# Reworking a minibinder against a Roadblock/LAMTOR2 domain

The starting design was an 86-residue minibinder that laid two helices against a Roadblock/LAMTOR2 domain-containing protein from Actinomycetes. All structures and binding changes here were predicted by computer, not observed in experiments.

Target: MSDTSPPHPLTEILTSLRDRVMGVSESVLSTADGLLVVADTDSSHAESVAALAAATLGVGRRMADQAGVGALREVVARCGSGHVIVMAVGDRALLTVMGDDGLDLAALQRESPATVERLSRALAADVAR

Starting binder: SKEEFLRHVRALFLIFKYLREAKEEGHMTAKAFVETMKDSIENFREMAFAGYDDPEAKKKIDEIEEAVENGDDDKAEEIFKYVLNN

Folding the sequences together gives this model.
Amino acid sequence: MSDTSPPHPLTEILTSLRDRVMGVSESVLSTADGLLVVADTDSSHAESVAALAAATLGVGRRMADQAGVGALREVVARCGSGHVIVMAVGDRALLTVMGDDGLDLAALQRESPATVERLSRALAADVAR
Amino acid sequence: SKEEFLRHVRALFLIFKYLREAKEEGHMTAKAFVETMKDSIENFREMAFAGYDDPEAKKKIDEIEEAVENGDDDKAEEIFKYVLNN
């Protein structure tokens, strides 16, 4: 008997994002307090990303508050050879997207709302189980 | 469960270590470090104690926060290690 179990819904959502948005290389779903949930990347790398993302979003929120420019939407790090984008997924989770020089930021912005909604729904279903 | 709680503690400890390193290297002020750690601890409380009622664990987290506020990073780290090993 061939046992081809479907991937976890959260993992499928991450791989779908990478397939739909040019230049996305890795992504990490984590809790607001920095706990790794799932990743489309190497696992040891993912735990560090989860902790750093929580800290990054926290500092970004404080900066937005101090500047009086409203609630933080995301933090974008524009780096020498790519990008790192950290965004909230509901009240309790974070999505970190890593991309290379070819990252299609416009496509990411178009896909992010649907991806965040799918992640939020899947997380709510997972907790209820 | 206590196992799930300890996973959250380990995540908070990683955040602490990264932020402490940034402060010690001069990339973050002591004030910013304390404020960011307090935000991280509040997120931790909301997530780690959902469905996990352990008064002694809550006391230990309060002690970590107090140590951080007092600038006693060695004490905070000591308490983290105690919680993770007990």
């Amino acid at each position: 008997m061939s046992d081809t179990s479907p991937p976890h819904p959260l993992t499928e959502i991450l791989t779908s994002l990478r397939d739909r948005v040019m230049g996305v290389s890795e992504s990490v779903l984590s809790t607001a307090d920095g706990l790794l949930v799932v990743a489309d990347t190497d696992s040891s790398h993912a735990e560090s990303v989860a902790a750093l993302a929580a800290a990054t979003l926290g500092v970004g929120r404080r900066m937005a508050d101090q500047a009086g420019v409203g609630a933080l939407r995301e933090v974008v790090a524009r780096c020498g050879s790519g990008h790192v984008i950290v965004m909230a997924v509901g009240d309790r989770a974070l999505l970190t997207v890593m991309g290379d020089d070819g990252l299609d930021l416009a496509a990411l912005q178009r896909e992010s709302p649907a991806t965040v909604e799918r992640l939020s729904r899947a997380l709510a279903a997972d907790v209820a189980r | 469960s206590k196992e799930e709680f300890l996973r959250h503690v380990r995540a908070l400890f990683l955040i602490f270590k990264y932020l402490r390193e940034a402060k010690e290297e001069g990339h973050m002020t002591a004030k910013a470090f304390v404020e960011t750690m307090k935000d991280s601890i509040e997120n931790f409380r909301e997530m780690a104690f959902a469905g996990y009622d352990d008064p002694e664990a809550k006391k230990k987290i309060d002690e970590i926060e107090e140590a951080v506020e007092n600038g006693d990073d060695d004490k905070a780290e000591e308490i983290f290690k105690y919680v993770l090993n007990n």

On the binder's first helix, Arg7, His8 and Ala11 met a target loop, where His8 hydrogen-bonded to Asp33. Leu14, Ile15 and Tyr18 gathered around the target's helical Ala51. On the second helix, Glu35 and Asp39 formed salt bridges with target Arg62, Thr36 touched target Val59, and Asn43 and Met47 reached the Asp33 loop.

Each variant was built on the best design so far and compared with it. Only swaps from improved variants were carried forward.

## Variant 1

Predicted affinity improved after swapping glutamate 35 to leucine and methionine 47 to phenylalanine, and both were kept. Leu35 gave up the salt bridge but still leaned on target Arg62. Phe47 inherited methionine's contacts with target Thr31, Ala32, Asp33 and Arg92. A rigid ring may cover that patch better, though neither swap was tested alone.

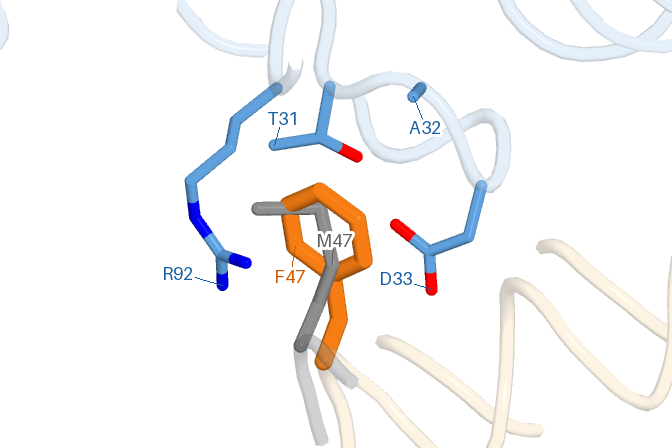
Methionine 47 (gray) to phenylalanine (orange), with target Thr31, Ala32, Asp33 and Arg92 in blue. Each close-up shows one of several predicted models, with close polar atoms joined by dashes; some don't hold up in repeat predictions, and the text doesn't count them.

## Variant 2

With isoleucine 15 changed to lysine, computed affinity fell sharply. Ile15 had rested on target Ala51, and the variant could not be placed reliably. Burying a charge against that nonpolar surface was probably costly.

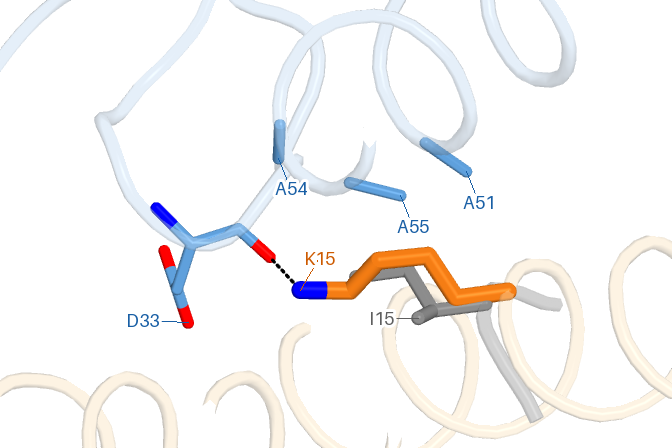
Isoleucine 15 to lysine, with target Ala51, Ala54 and Ala55.

## Variant 3

The predicted effect of histidine 8 to asparagine plus leucine 14 to lysine was strongly detrimental. His8 had engaged target Asp33 and Leu35, while Leu14 lay against target Glu47 and Ala51. No dependable complex emerged. Asparagine may have been too short, or lysine too polar.

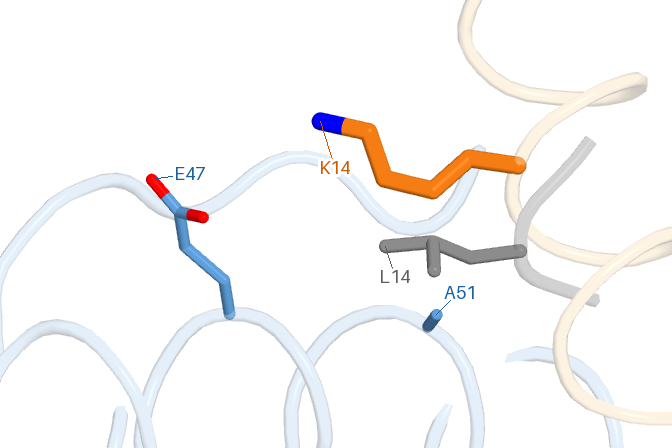
Leucine 14 to lysine, beside target Glu47 and Ala51.

## Variant 4

Following the swap of histidine 8 to methionine, the binder was expected to bind far more weakly. Its placement became uncertain. Methionine cannot donate a hydrogen bond to target Asp33, which suggests that histidine supplied more than bulk.

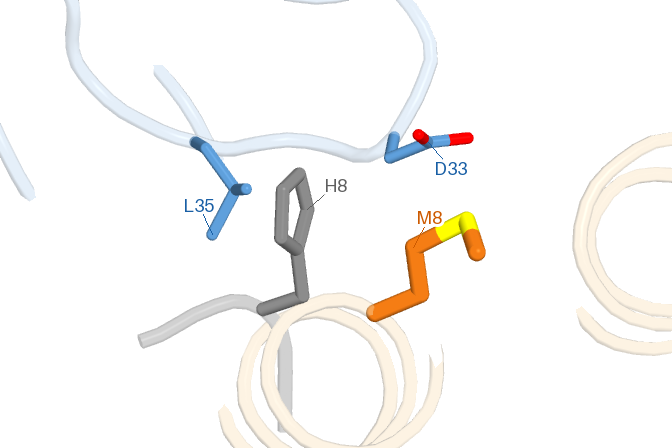
Histidine 8 to methionine, near target Asp33 and Leu35.

## Variant 5

Modelled affinity improved after swapping tyrosine 18 to histidine, which was retained. Both rings hydrogen-bonded to target Ser48 and lay against it and Leu52. The smaller ring may fit that helix more comfortably, but the contacts showed no difference.

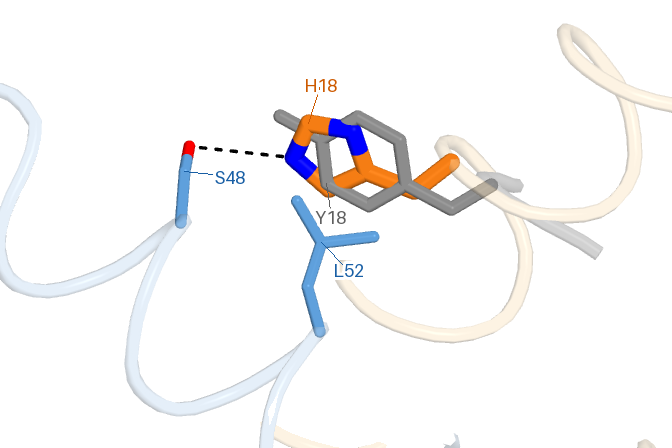
Tyrosine 18 to histidine, beside target Ser48 and Leu52.

## Variant 6

With phenylalanine 47 changed to asparagine, predicted affinity fell. Asn47 still touched target Asp33 and gained a hydrogen bond to Arg92, but lost Thr31 and Ala32. The new bond apparently could not replace the ring's broad coverage.

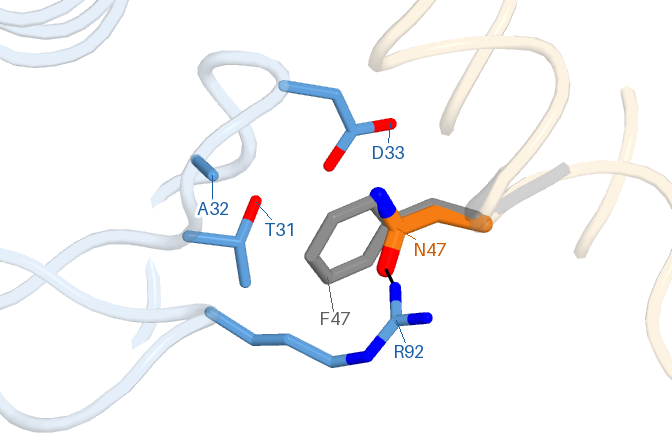
Phenylalanine 47 to asparagine, with target Thr31, Ala32, Asp33 and Arg92.

## Variant 7

The computed effect of arginine 7 to phenylalanine, alanine 11 to glutamine, leucine 14 to serine and phenylalanine 47 to aspartate was severely detrimental. No clear binding arrangement remained. Glutamine may have crowded target Leu35, serine may have uncovered target Ala51, and aspartate could have repelled target Asp33.

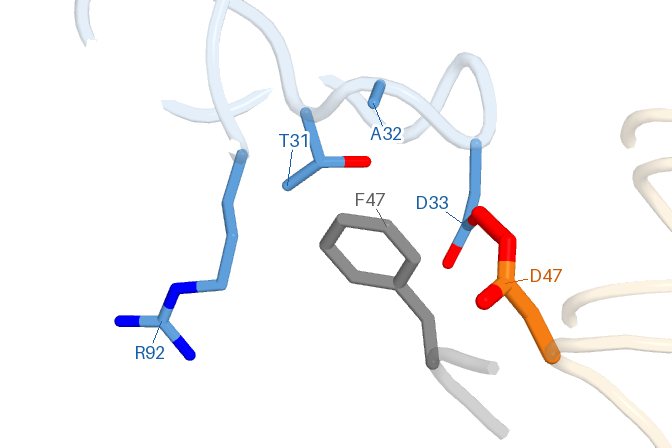
Phenylalanine 47 to aspartate, near target Asp33 and Arg92.

## Variant 8

Following the swaps of arginine 7 to aspartate and phenylalanine 44 to arginine, predicted binding was much weaker. The original residues only grazed target Leu35 and Asp33, respectively, so lost contacts hardly explain why the complex became uncertain. Perhaps Phe44 supported the binder's own fold.

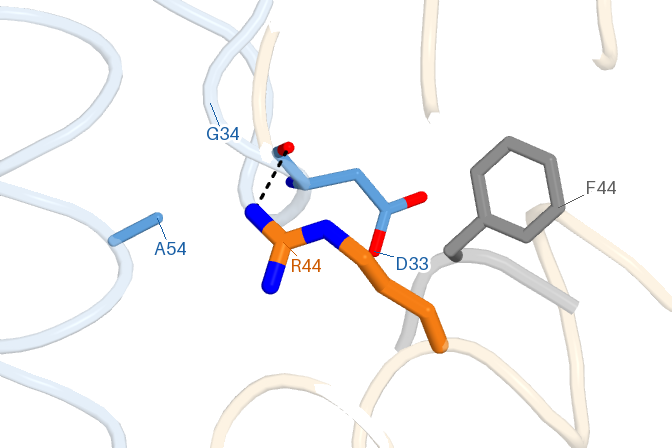
Phenylalanine 44 to arginine, with target Asp33, Gly34 and Ala54.

## Variant 9

After swapping leucine 14 to alanine, isoleucine 15 to leucine, methionine 37 to leucine and arginine 45 to lysine, predicted affinity was greatly reduced. Ala14 lost target Glu47 and only brushed Ala51. Leu15 added target Leu52 and Ala55, and binder Glu46 gained a salt bridge to target Arg92, while positions 37 and 45 stayed off the interface. The loss at 14 may have outweighed those gains.

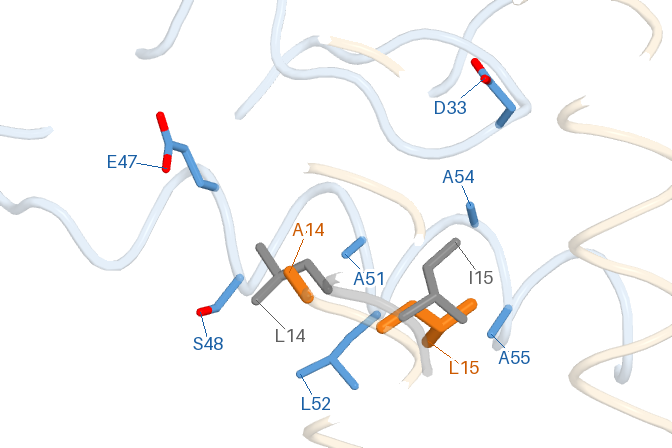
Isoleucine 15 to leucine and leucine 14 to alanine, with target Glu47, Ala51, Leu52 and Ala55.

## Variant 10

With valine 9 to alanine, glutamate 21 to lysine, histidine 27 to phenylalanine and alanine 50 to proline introduced, computed affinity rose, and all were kept. The first two sat in the first helix and the others in loops. None consistently touched the target before or after, so contacts did not explain the gain.

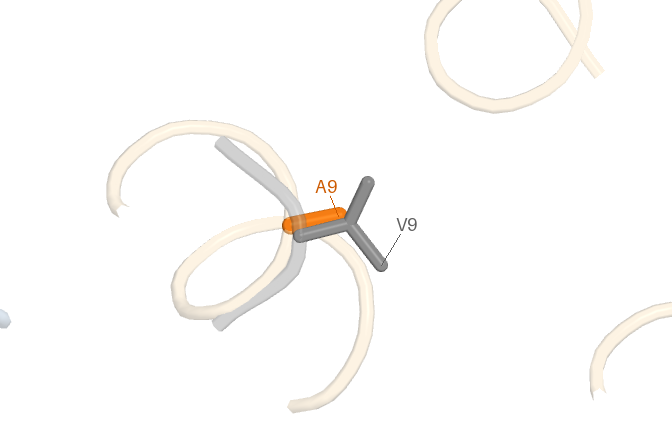
Valine 9 to alanine, with no target residue near enough to show.

## Variant 11

The modelled effect of histidine 8 to phenylalanine, leucine 14 to valine and phenylalanine 44 to isoleucine was very unfavorable. The binder had no trustworthy placement. Phe8 offered a ring without a hydrogen-bond donor for target Asp33, a plausible cause, though the smaller side chains at 14 and 44 could also have loosened packing.

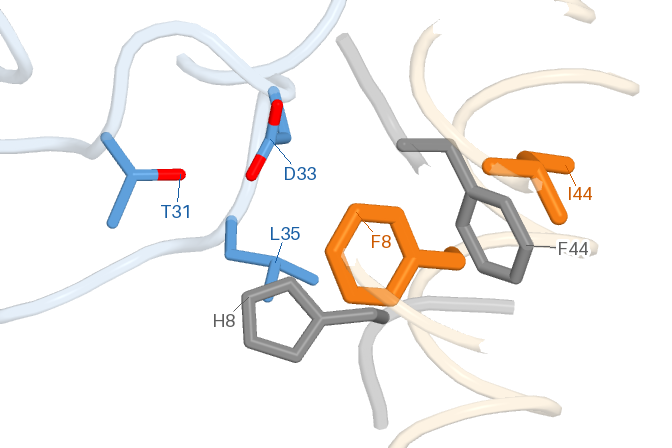
Histidine 8 to phenylalanine and phenylalanine 44 to isoleucine, near target Asp33 and Leu35.

## Variant 12

Following leucine 19 to glutamate, leucine 35 to valine, asparagine 43 to aspartate and phenylalanine 44 to valine, the binder was predicted to bind much more weakly. The new contacts could not be established. Leu19 had touched target Ala55 and Asn43 target Asp33, so acids there probably met a nonpolar surface and a like charge.

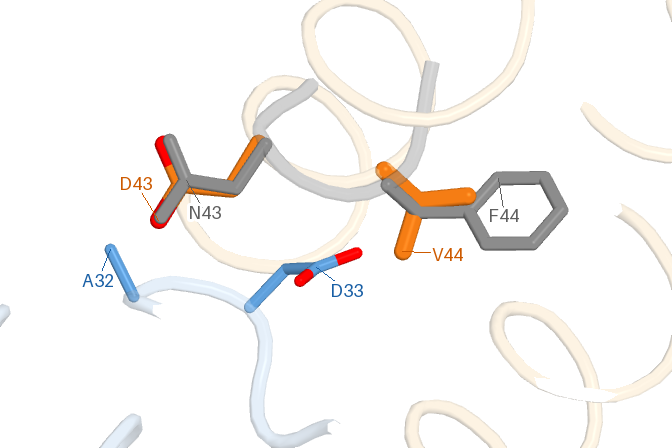
Asparagine 43 to aspartate and phenylalanine 44 to valine, beside target Ala32 and Asp33.

## Variant 13

After swapping histidine 8 to arginine, leucine 35 to valine and phenylalanine 47 to tyrosine, computed affinity was reduced. Arg8 formed a salt bridge with target Asp33 and a hydrogen bond to the backbone of target Arg129, and Val35 still touched target Arg62. However, Tyr47 lost target Thr31, Ala11 lost target Leu35, and Leu14 lost target Ala51. The longer side chains may have nudged the binder out of place.

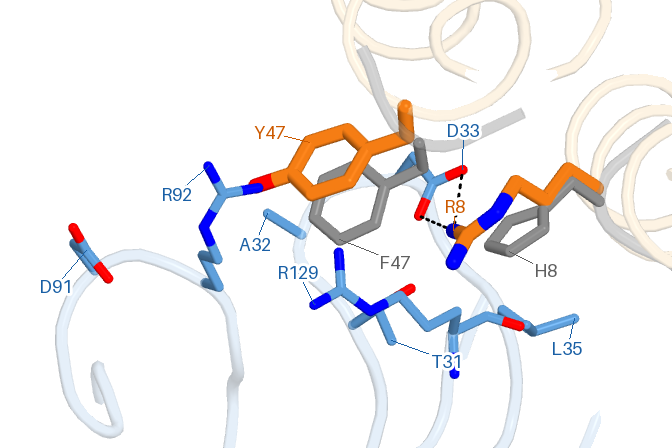
Phenylalanine 47 to tyrosine and histidine 8 to arginine, with target Asp33, Leu35, Arg92 and Arg129.

## Variant 14

With glutamate 4 to alanine, lysine 17 to leucine and lysine 31 to alanine introduced, predicted affinity rose, and the swaps were carried forward. These helical positions made no lasting target contact, but binder His8 now nestled against target Asp33 as well as hydrogen-bonding to it. The benefit was presumably indirect.

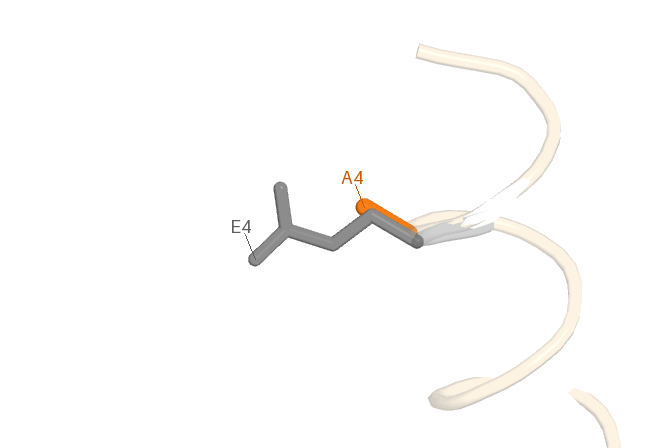
Glutamate 4 to alanine, with no target residue within drawing range.

## Variant 15

The predicted effect of alanine 9 to valine, lysine 21 to glutamate, threonine 36 to valine and proline 50 to alanine was detrimental. Val36 touched target Val59 as threonine had, while His8 lost its added packing against target Asp33. The other swaps, all off the interface, undid most of variant 10 and may have mattered, though Val36 could not be ruled out.

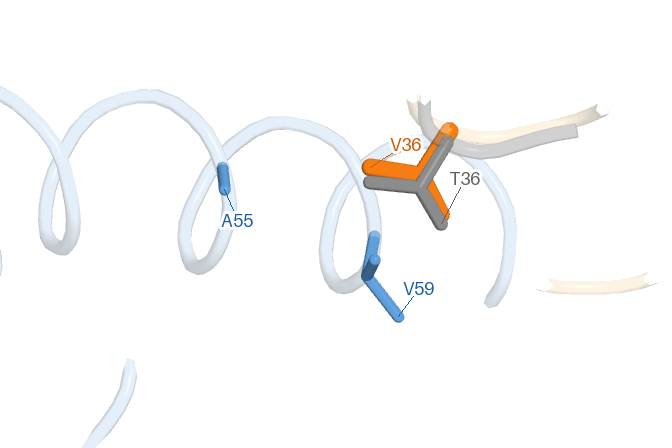
Threonine 36 to valine, near target Ala55 and Val59.

## Variant 16

Following the swaps of aspartate 39 to glutamine and phenylalanine 47 to glutamate, modelled binding was far weaker. Gln39 still touched target Arg62 but lost the salt bridge. Glu47 paired with target Arg92, yet abandoned Thr31 and Ala32 and sat near the negative Asp33. Either swap could have contributed.

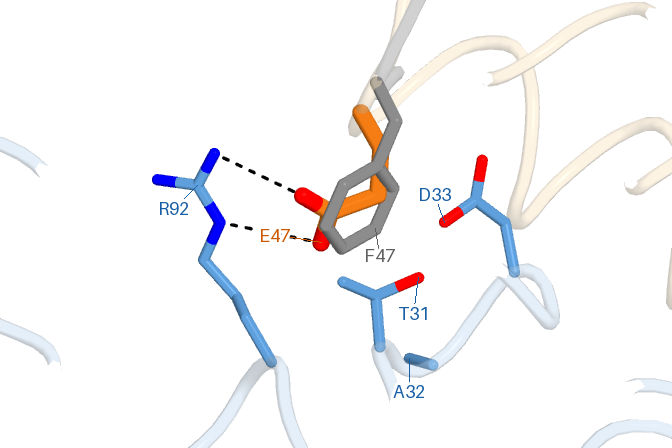
Phenylalanine 47 to glutamate, with target Thr31, Ala32, Asp33 and Arg92.

## Variant 17

After swapping histidine 8 to alanine, predicted affinity dropped steeply. No reliable complex was found, probably because a methyl group could neither hydrogen-bond to target Asp33 nor cover Leu35 as the ring had.

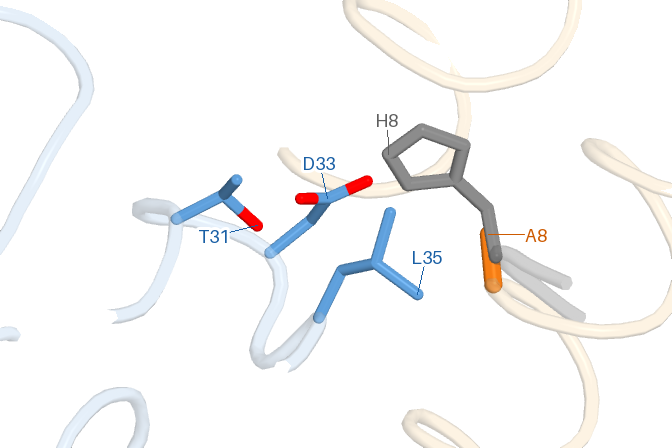
Histidine 8 to alanine, near target Thr31, Asp33 and Leu35.

## What this target wants

The best design overall was variant 14, predicted to bind far better than the start, with a confidently modelled interface.

Final binder: SKEAFLRHARALFLIFLHLRKAKEEGFMTAAAFVLTMKDSIENFREFAFPGYDDPEAKKKIDEIEEAVENGDDDKAEEIFKYVLNN

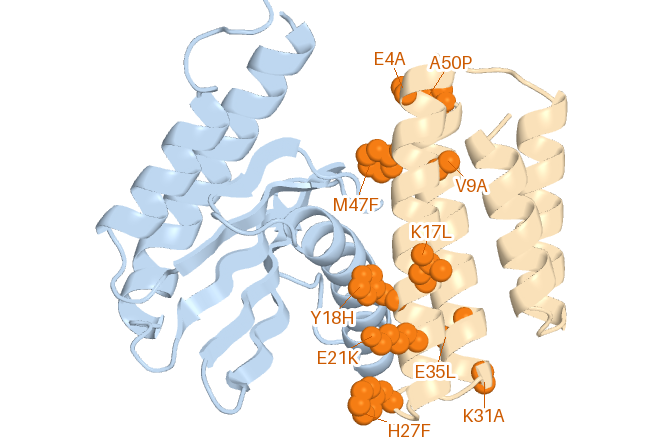
The final complex, with the target pale blue, the binder pale orange and side chains changed from the start as orange spheres.

At the target's Asp33 loop, the predictions favored histidine at binder position 8, combining a hydrogen bond with compact packing, and phenylalanine at 47 for broad coverage. Around target Ala51 they favored nonpolar Leu14 and Ile15, with His18 bonding to target Ser48. Target Arg62 was best served by Leu35 alongside the Asp39 salt bridge, although these positions, like 14, were only changed in combination.

The predictions argued against lysine on the Ala51 patch, acids near target Asp33, and trading broad packing for an isolated polar bond. Replacing binder Phe44 also went with poor outcomes, always alongside other swaps. Positions off the interface were worth exploring, since some combinations there improved predicted binding.